User: The target is a nucleic acid binding protein from Bacteria, and the binder is a small helical protein.
Target sequence: MKPIIVADTSPLIALAKLRQLELLPAIFAAIHLPQKVLDEATCHLQRTDACLIRDFAHEHFTLHPDADNDFCVKLRQTLDEGEVQALHLAKKLACGVLMDELSGRRVAQSYLIPVVGVLGVLLKARQSGVIASLSPLIAKLQQEDYRLSASLIHKVLQTAGETA
Starting binder: SEDEELDEIVDAYMREIRKAFGDDPDMILIMLRQMFDDAEGFSDDTLEAFREIKSLREKFKLILRVMREVFRRARRRRRRR

Modelled complex:
């Protein structure tokens, strides 16, 4: 049974730049977005990634209205609004979050919200046979200046059997 | 005790991870490695211990124990200013 997930903005943009948004429905049964995350990811429609996300969301994402409650107020002290809404929604739906920002990860973990990043999604896709190789996709992320830990890249490639 | 408290936290979070992502050892390992890398101030000895521990649960417990020690040191430095 495939899990459900809430997605944050940066990983969506990263997957769109890789032309790999289709990995999300391949590994997750449902992909949930706060409206704020969709707005952030599509605010510059002159960009190809924003257009891809807009078109993909229509068929593949479940949108949720943004919340404004005490939990969200507390999170805004350290996190931007997209992250606030993503963590709130993940807590509400009792599921994990796709998120790659250090501060967001730390807050999620303090609330016991499981976190996966883009490298985890790519690894899952590789292990499931959805993609043939991680290495070229990781190289493209680095070319796009997506910040990834060298030690985590090495561990992911090692786990997949793609020694770097 | 502090050790019992860590066990409770580990067990609670592992339940949430398995609920959210299933019992996928590769996914869990990558999540734990990310947590390890996020926790500044880990020594080479801690990294070696992390690599040698076979159990994912015990790897997670190691991360939490060391994160508490790093947090305690940071609080002491702020108090001294």
């Amino acid at each position: 049974m495939k899990p459900i997930i809430v997605a944050d903005t940066s990983p969506l943009i990263a997957l769109a730049k890789l032309r790999q948004l289709e990995l999300l429905p391949a590994i997750f049964a449902a992909i949930h977005l706060p409206q704020k995350v969709l707005d952030e990811a599509t605010c510059h429609l002159q960009r190809t990634d924003a257009c891809l996300i807009r078109d993909f969301a229509h068929e593949h994402f479940t949108l949720h209205p943004d919340a404004d409650n005490d939990f969200c107020v507390k999170l805004r002290q350290t996190l931007d609004e997209g992250e606030v809404q993503a963590l709130h929604l993940a807590k509400k739906l009792a599921c994990g979050v796709l998120m790659d920002e250090l501060s967001g990860r730390r807050v999620a973990q303090s609330y016991l919200i499981p976190v996966v990043g883009v490298l985890g999604v790519l690894l899952k896709a590789r292990q499931s046979g959805v993609i043939a190789s991680l290495s070229p996709l990781i190289a493209k992320l680095q070319q796009e200046d997506y910040r990834l830990s060298a030690s985590l890249i090495h561990k992911v490639l090692q786990t997949a059997g793609e020694t770097a | 005790s502090e050790d019992e408290e860590l066990d409770e936290i580990v067990d609670a979070y592992m339940r949430e991870i398995r609920k959210a992502f299933g019992d996928d050892p590769d996914m869990i390992l990558i999540m734990l490695r990310q947590m390890f890398d996020d926790a500044e101030g880990f020594s080479d000895d801690t990294l070696e211990a992390f690599r040698e521990i076979k159990s994912l649960r015990e790897k997670f417990k190691l991360i939490l124990r060391v994160m508490r020690e790093v947090f305690r040191r940071a609080r002491r430095r702020r108090r001294r200013r």
All structures and effects discussed here are computed predictions, judged at the binding interface; none is a measurement. The starting binder is the first parent. How would you describe the impact of Phe21→Trp, Asp26→Arg and Leu29→Glu on binding?

Expert: Strongly negative, most likely. Phe21, in the binder's first helix, packs against the target's Ile5, Phe28, Gly96, Pro114 and Val116; Trp21 keeps only Phe28 and Val116. In the second helix, Arg26 loses Asp26's hydrogen bond to Gln127 but still touches Thr159, while Glu29 merely grazes Lys155, where Leu29 had packed. Trp's larger ring system may fit this site poorly, though the three mutations aren't separated. The parent stays.

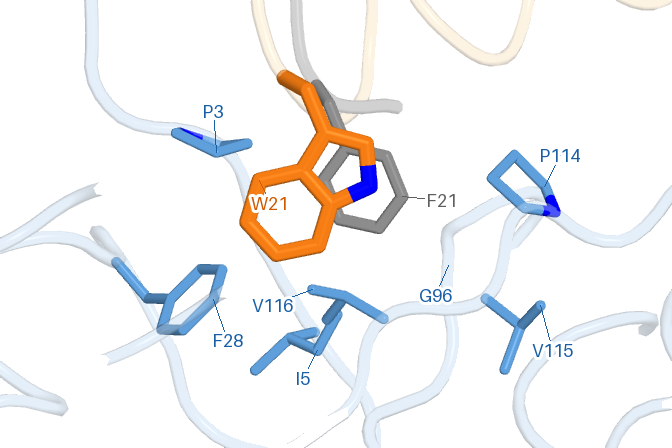
Phe21→Trp in close-up, with the old side chain gray, the new one orange and target residues including Ile5, Phe28, Pro114 and Val116 blue. Each close-up shows one of several predicted models, with close polar atoms joined by dashes; the text counts only contacts that most of the models share.

User: From the same parent, would Ala20→Gly, Asp38→Asn and Ala39→Ser be a gain or a loss for binding to the target?

Expert: A large loss, by prediction. The model finds no reliable placement for this variant, so there are no new contacts to read. In the parent, Ala20 on the first helix packs against Cys95 and Pro114. Asp38 on the second forms a salt bridge with Arg105, packs on Leu102 and makes a backbone hydrogen bond to Arg106; neighboring Ala39 only brushes Arg106. Asn38 has no charge to pair with Arg105, which may contribute. The parent is unchanged.

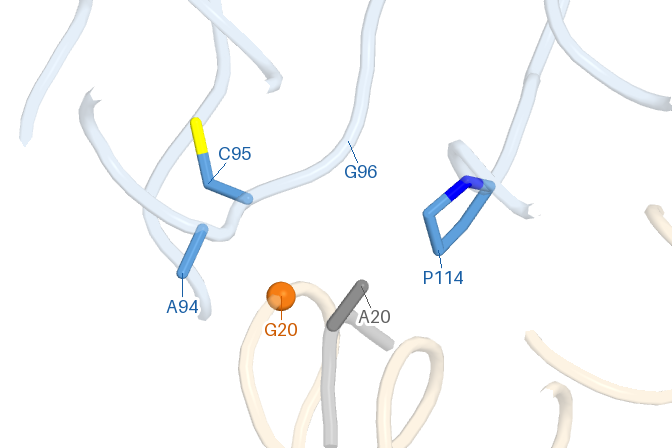
Ala20→Gly in close-up, beside the target's Ala94, Cys95, Gly96 and Pro114.

User: Identify the impact of Met27→Ser, Arg33→Ala and Asp38→Ser on the binding strength of this binder.

Expert: Predicted binding strength decreases sharply. All three positions are on the second helix. Met27 packs on Val116, Gly120 and Lys124, but Ser27 just grazes Lys124. Arg33 packs on Leu152 and Lys155, and Ala33 hardly reaches either. Ser38 keeps hydrogen bonds to Arg105 and Arg106 but loses the salt bridge and the Leu102 contact. Glu40 gains a salt bridge with Arg106, which doesn't rescue the design. The small replacements probably leave too little side chain to cover the target. The parent stays.

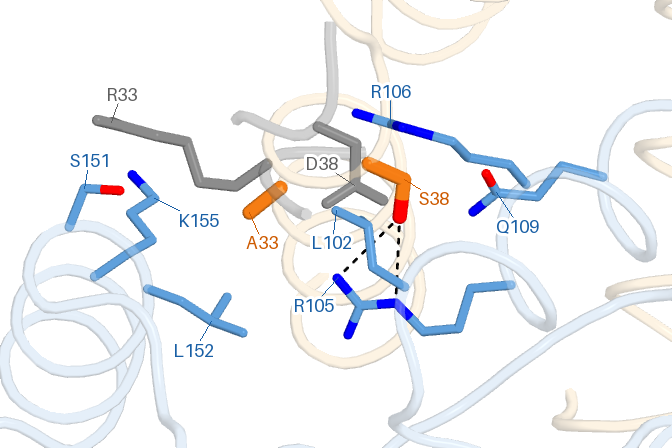
Arg33→Ala and Asp38→Ser in close-up, with the target's Leu102, Arg105, Arg106, Leu152 and Lys155 among the residues shown.

User: How would you describe the impact of Ala20→Trp, Ile30→Trp, Asp37→Pro and Ala39→Tyr on binding?

Expert: Strongly negative, most likely, again without a dependable predicted arrangement. The parent's Ala20 sits against Cys95 and Pro114. On the second helix, Ile30 packs on Leu123, Lys155 and Val156, Asp37 hydrogen-bonds to Ser149 and Ser151, and Ala39 touches Arg106 only lightly. Proline tends to disrupt helices, so Pro37 is one plausible problem, but three bulky aromatic replacements came with it. The parent is unchanged.

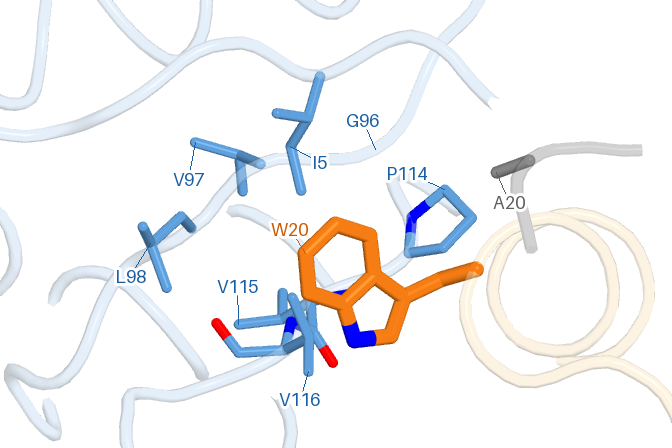
Ala20→Trp, laid onto the earlier design's pose, near the target's Ile5, Gly96, Pro114 and Val116.

User: Would Asp24→Ile, Arg33→Phe and Asp38→Met be a gain or a loss for binding to the target?

Expert: A large loss, by prediction, and the variant has no trustworthy pose. In the parent, Asp24, in the loop between the first two helices, forms a salt bridge with Lys124. Asp38 does the same with Arg105, while Arg33 packs on Leu152 and Lys155. Ile24 and Met38 carry no charge, so neither can replace those salt bridges, a likely part of the problem. Phe33's share can't be separated. The parent stays.

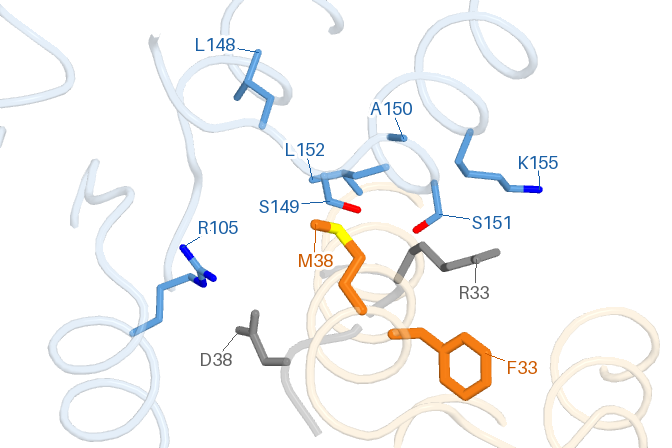
Arg33→Phe and Asp38→Met, laid onto the earlier design's pose, with the target's Arg105, Ser149, Ser151, Leu152 and Lys155 among the residues shown.

User: Identify the impact of Glu16→Ser, Phe21→Met, Asp26→Tyr and Asp38→Gln on the binding strength of this binder.

Expert: Predicted binding strength decreases sharply, and once more the model can't place the binder with confidence. The mutations touch Glu16's contact with Pro114, Phe21's broad packing around Ile5 and Pro114, Asp26's hydrogen bond to Gln127 and Asp38's salt bridge with Arg105. Gln38 is polar but uncharged, so that salt bridge can't form; this may matter, but the four changes are tangled together. The parent is unchanged.

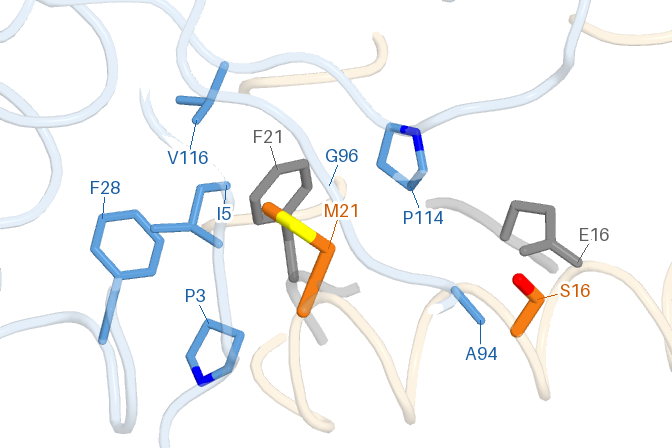
Glu16→Ser and Phe21→Met in close-up, near the target's Pro3, Ile5, Phe28, Gly96, Pro114 and Val116.

User: How would you describe the impact of Ile17→Val, Asp24→Ser and Asp26→Glu on binding?

Expert: Negligible, most likely. On the first helix, Val17 still packs on Pro114, as Ile17 did. Ser24 replaces Asp24's salt bridge with a hydrogen bond to Lys124, and Glu26 supplies a new salt bridge to that same lysine while trading Thr159 for Leu123 and Gln127. Tyr13 loses its contacts with Ile113. Moving the negative charge from position 24 to 26 probably keeps Lys124 satisfied. With no improvement, the parent stays.

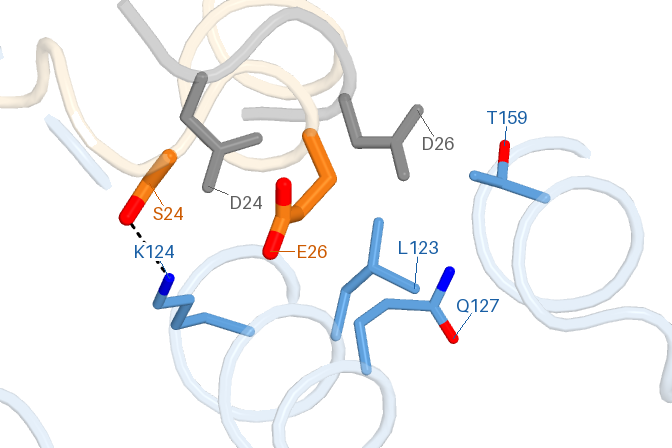
Asp24→Ser and Asp26→Glu in close-up, around the target's Leu123, Lys124, Gln127 and Thr159.

User: Would Met31→Ser, Arg33→Met and Gly41→Glu be a gain or a loss for binding to the target?

Expert: A gain, by prediction. On the second helix, Met33 keeps Arg33's contacts with Leu152 and Lys155 and adds Val156. Ser31 gives up Met31's packing on Pro114 and only brushes Val115. Position 41, in the next loop, touches nothing steadily before or after. The binder also shifts: Phe42's backbone gains a hydrogen bond to Lys155, while Asp24 loses its salt bridge with Lys124. Removing Arg33's positive charge from beside Lys155 may help, though the mutations weren't tested apart. All three carry forward in the new parent.

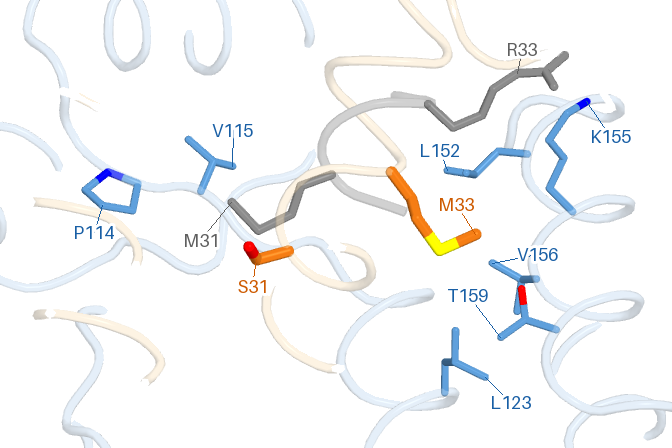
Met31→Ser and Arg33→Met in close-up, with the target's Pro114, Val115, Leu152, Lys155 and Val156 among the residues shown.

User: On this new parent, identify the impact of Met33→Gly, Asp37→Gly, Ser43→Asp and Arg51→Asn on the binding strength of this binder.

Expert: Predicted binding strength decreases sharply. Gly33 barely meets Leu152, losing Lys155 and Val156. Gly37 drops the hydrogen bonds to Ser149 and Ser151. Asp43, in the loop, loses a faint contact with Lys155, and Asn51, on the third helix, loses Arg51's side-chain hydrogen bond to the backbone of Gln158. New salt bridges from Asp24 and Asp26 to Lys124 don't compensate. Glycine has no side chain to make the missing contacts, a likely factor at 33 and 37. The parent stays.

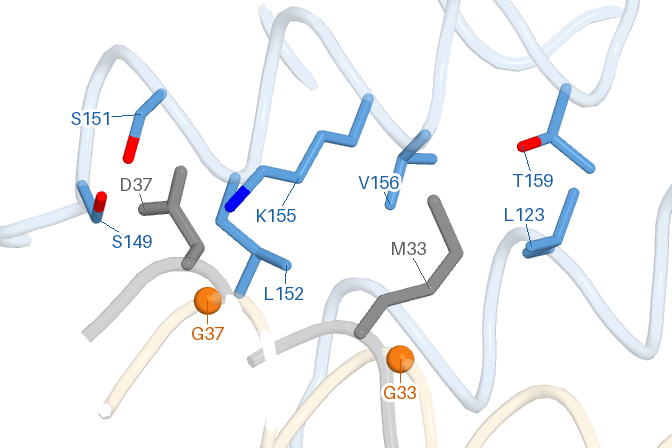
Met33→Gly and Asp37→Gly in close-up, with the target's Ser149, Ser151, Leu152, Lys155 and Val156 among the residues shown.

User: How would you describe the impact of Phe21→Leu, Ile30→Trp, Phe42→Trp and Ala74→Tyr on binding?

Expert: Strongly negative, most likely. Leu21 keeps Pro114 and Val116 but loses Ile5. Trp30 actually gains Val156 and Thr159 beside Gly120 and Leu123. Trp42, however, loses the backbone hydrogen bond and most of the packing on Lys155, and Tyr74, on the fourth helix, leaves Gln109. The binder moves, and Tyr13 loses Ile113 and Pro114. The contacts don't identify one culprit. The parent is unchanged.

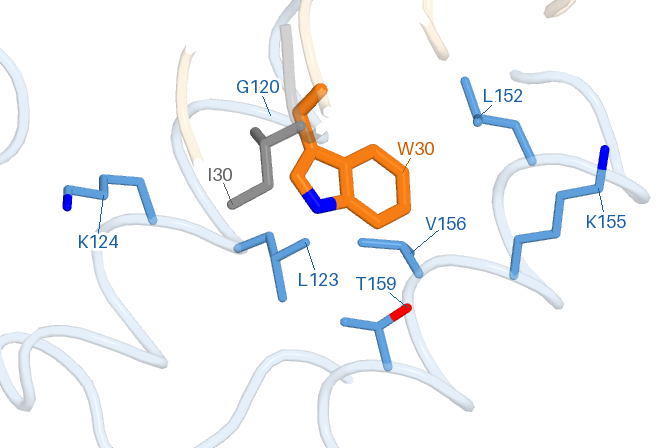
Ile30→Trp in close-up, with the target's Gly120, Leu123, Val156 and Thr159 among the residues shown.

User: Would Glu16→Tyr, Met33→Ala, Asp37→Glu and Asp38→Asn be a gain or a loss for binding to the target?

Expert: A large loss, by prediction, despite new contacts at Tyr16. That side chain packs on Pro3, Cys95, Gly96 and Pro114 and hydrogen-bonds to the backbone of Ile4. But the binder shifts, and Ala20 gives up Cys95 and Pro114. Ala33 only grazes Leu152, and Asn38 loses the target altogether. Glu37 takes over a salt bridge with Arg105 but abandons Ser149 and Ser151. Ala33 is probably too short to replace Met33's packing, one possible factor among four. The parent stays.

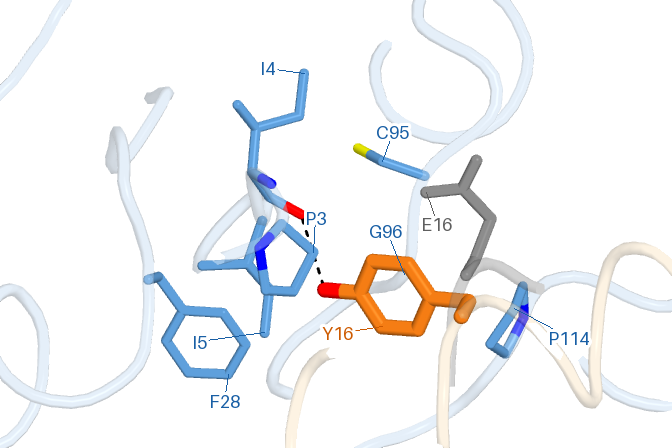
Glu16→Tyr in close-up, with the old binder laid onto the new pose, near the target's Pro3, Ile4, Cys95, Gly96 and Pro114.

User: Identify the impact of Phe42→Ser, Glu52→Leu and Arg77→Ala on the binding strength of this binder.

Expert: Predicted binding strength decreases, though less drastically. Ser42 loses Phe42's packing and backbone hydrogen bond at Lys155, grazing Arg106 instead. Position 52, on the third helix, makes no steady contact either way. On the fourth helix, Ala77 removes a positive charge from near Arg106, yet the design still declines. Small, polar Ser42 probably can't replace the aromatic packing, but the whole binder also shifts. The parent is unchanged.

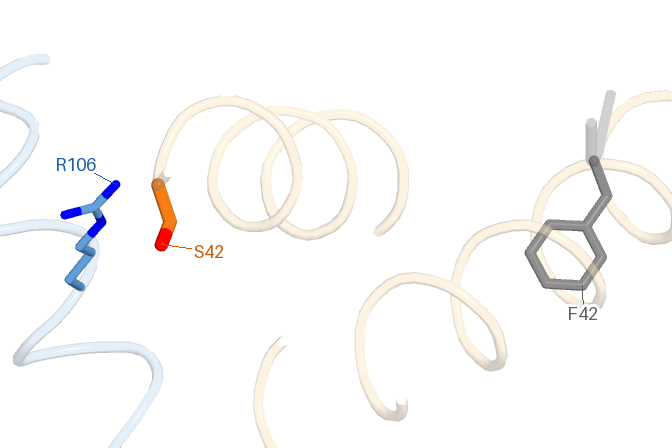
Phe42→Ser in close-up, with the old binder laid onto the new pose, near the target's Arg106.

User: How would you describe the impact of Gly22→Arg, Asp26→Glu and Asp37→His on binding?

Expert: Negative, most likely. Yet Arg22, in the first loop, gains packing on Met1 and Pro3 and a side-chain hydrogen bond to the backbone of Lys2. Glu26 gains a salt bridge with Lys124, and His37 retains the contacts with Ser149, Ser151 and Leu152. Elsewhere, Tyr13 loses Ile113 and Glu16 loses Pro114. These losses don't clearly explain the decline. The parent stays.

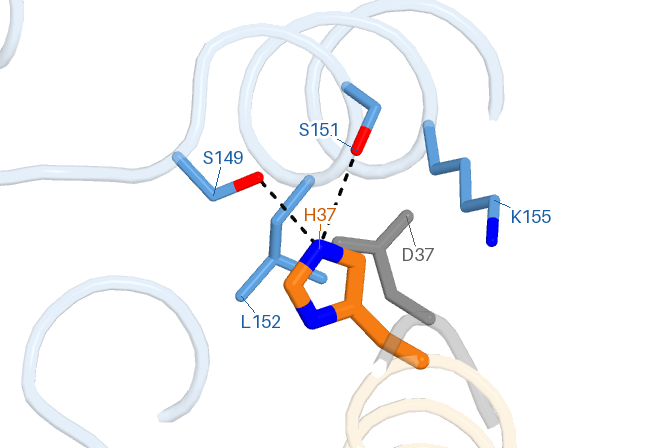
Asp37→His in close-up, beside the target's Ser149, Ser151, Leu152 and Lys155.

User: Would Ile17→Lys, Met27→Val and Arg51→Lys be a gain or a loss for binding to the target?

Expert: A large loss, by prediction, with no reliable pose. In the parent, Ile17 packs on Pro114, Met27 on Lys124, and Arg51 hydrogen-bonds to the backbone of Gln158. Lys17 places a charge where a greasy side chain meets proline, a plausible cause, but the other two mutations can't be cleared. The parent is unchanged.

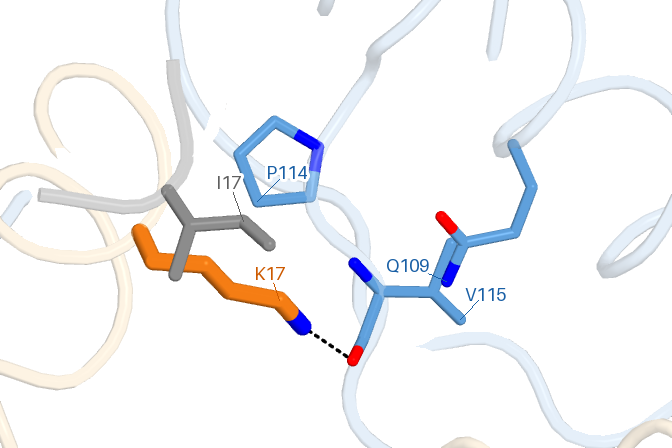
Ile17→Lys in close-up, near the target's Gln109, Pro114 and Val115.

User: Identify the impact of Ile9→Phe, Ile17→Tyr, Phe21→Gln and Ser43→Asp on the binding strength of this binder.

Expert: Predicted binding strength decreases. On the first helix, Phe9 improves on Ile9's light touch, packing on Ser110 and Leu112, and Tyr17 stays on Pro114. Gln21 exchanges Ile5 and Pro114 for Pro3 and Gly96, adding a side-chain hydrogen bond to the backbone of Ile4. Asp43 loses its slight contact with Lys155. The binder shifts, and Glu16 leaves Pro114. The contacts show a trade, not a clear reason for the drop. The parent stays.

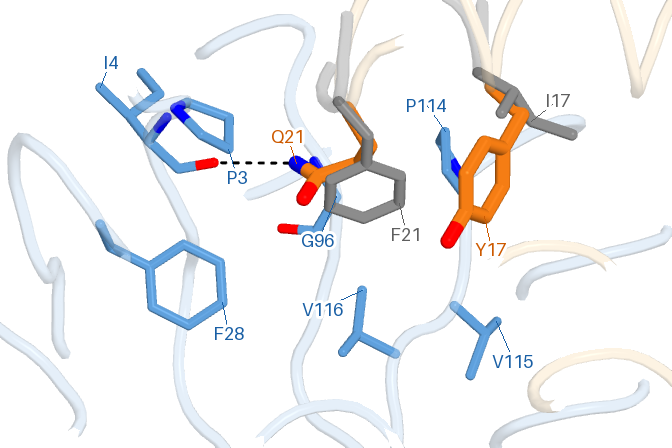
Ile17→Tyr and Phe21→Gln in close-up, with the target's Pro3, Ile4, Gly96, Pro114 and Val116 among the residues shown.

User: How would you describe the impact of Ala12→Val, Phe21→Thr, Met27→Tyr and Phe42→Asp on binding?

Expert: Negligible, most likely. Thr21 retains only Pro114, Val12 loses a faint touch on Leu112, and Asp42 loses Lys155. Meanwhile Tyr27 packs on Pro3, Ile5, Phe28 and Val116 and hydrogen-bonds to the backbone of Ile4 and Gly96. Its aromatic side chain may offset what Phe21 gave up. Without a predicted improvement, the parent is unchanged.

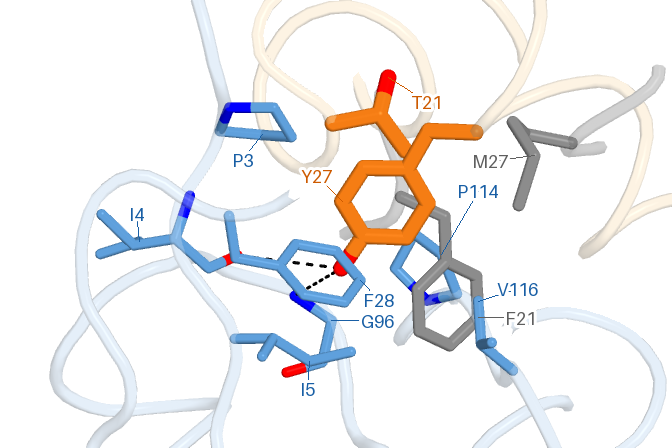
Phe21→Thr and Met27→Tyr in close-up, with the old binder laid onto the new pose, near the target's Pro3, Ile4, Ile5, Phe28 and Pro114.

User: Would Ala12→Glu, Gly22→Arg, Asp26→Arg and Glu52→Leu be a gain or a loss for binding to the target?

Expert: A gain, by prediction. Glu12 packs on Leu112. Arg22 reaches Met1, Pro3 and the backbone of Lys2, as it did in an earlier step that declined. Arg26 gains packing on Gln127 and a side-chain hydrogen bond to its backbone, while Leu52 still touches nothing steadily. Asp24 regains its salt bridge with Lys124, although Tyr13 loses Ile113 and Pro114. The long arginines probably help by reaching polar backbone, but no single mutation can take the credit. All four join the parent.

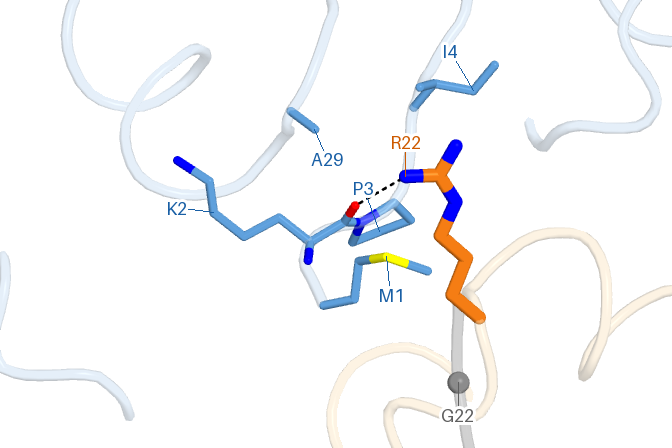
Gly22→Arg in close-up, near the target's Met1, Lys2, Pro3, Ile4 and Ala29.

User: Which design is the overall best?

Expert: This last parent, predicted to bind better than the start. It combines Ala12→Glu, Gly22→Arg, Asp26→Arg, Met31→Ser, Arg33→Met, Gly41→Glu and Glu52→Leu.
Final design: SEDEELDEIVDEYMREIRKAFRDDPRMILISLMQMFDDAEEFSDDTLEAFRLIKSLREKFKLILRVMREVFRRARRRRRRR

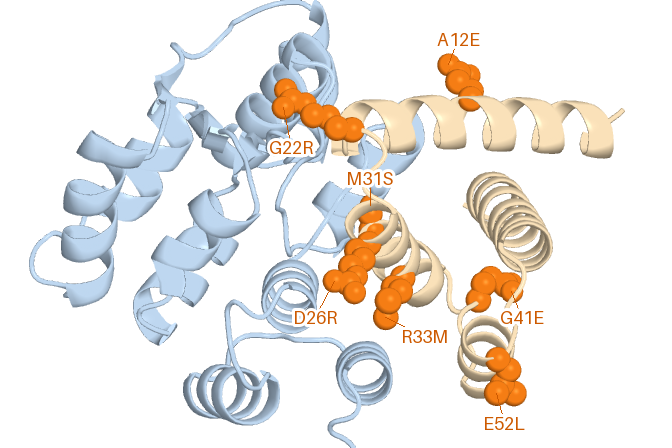
The whole final complex, with the target pale blue, the binder pale orange and side chains changed from the start shown as orange spheres.

User: What does this target want from a binder?

Expert: The predictions favor negative charge opposite its basic residues: Asp38 facing Arg105, Asp24 facing Lys124 and Asp44 facing Lys155. Every replacement of Asp38 came with a large predicted loss, though always alongside other mutations. Position 24 is more forgiving, since Ser was tolerated when Glu26 supplied the charge.

Around Pro114, they favor a small Ala20 and a greasy residue at 17, where Val also serves; Lys17 is best avoided. Phe21 is a sound default, but Thr21 held level alongside Tyr27, so it isn't irreplaceable. Met33 suits Leu152, Lys155 and Val156; Gly, Ala and Phe there all accompanied large losses. Asp37 suits Ser149 and Ser151, while Pro and Gly look risky.

Arg22 and Arg26 can reach the target's backbone, but each also appeared in a design that declined, so their value seems to depend on the company they keep. More contacts alone don't guarantee a better prediction.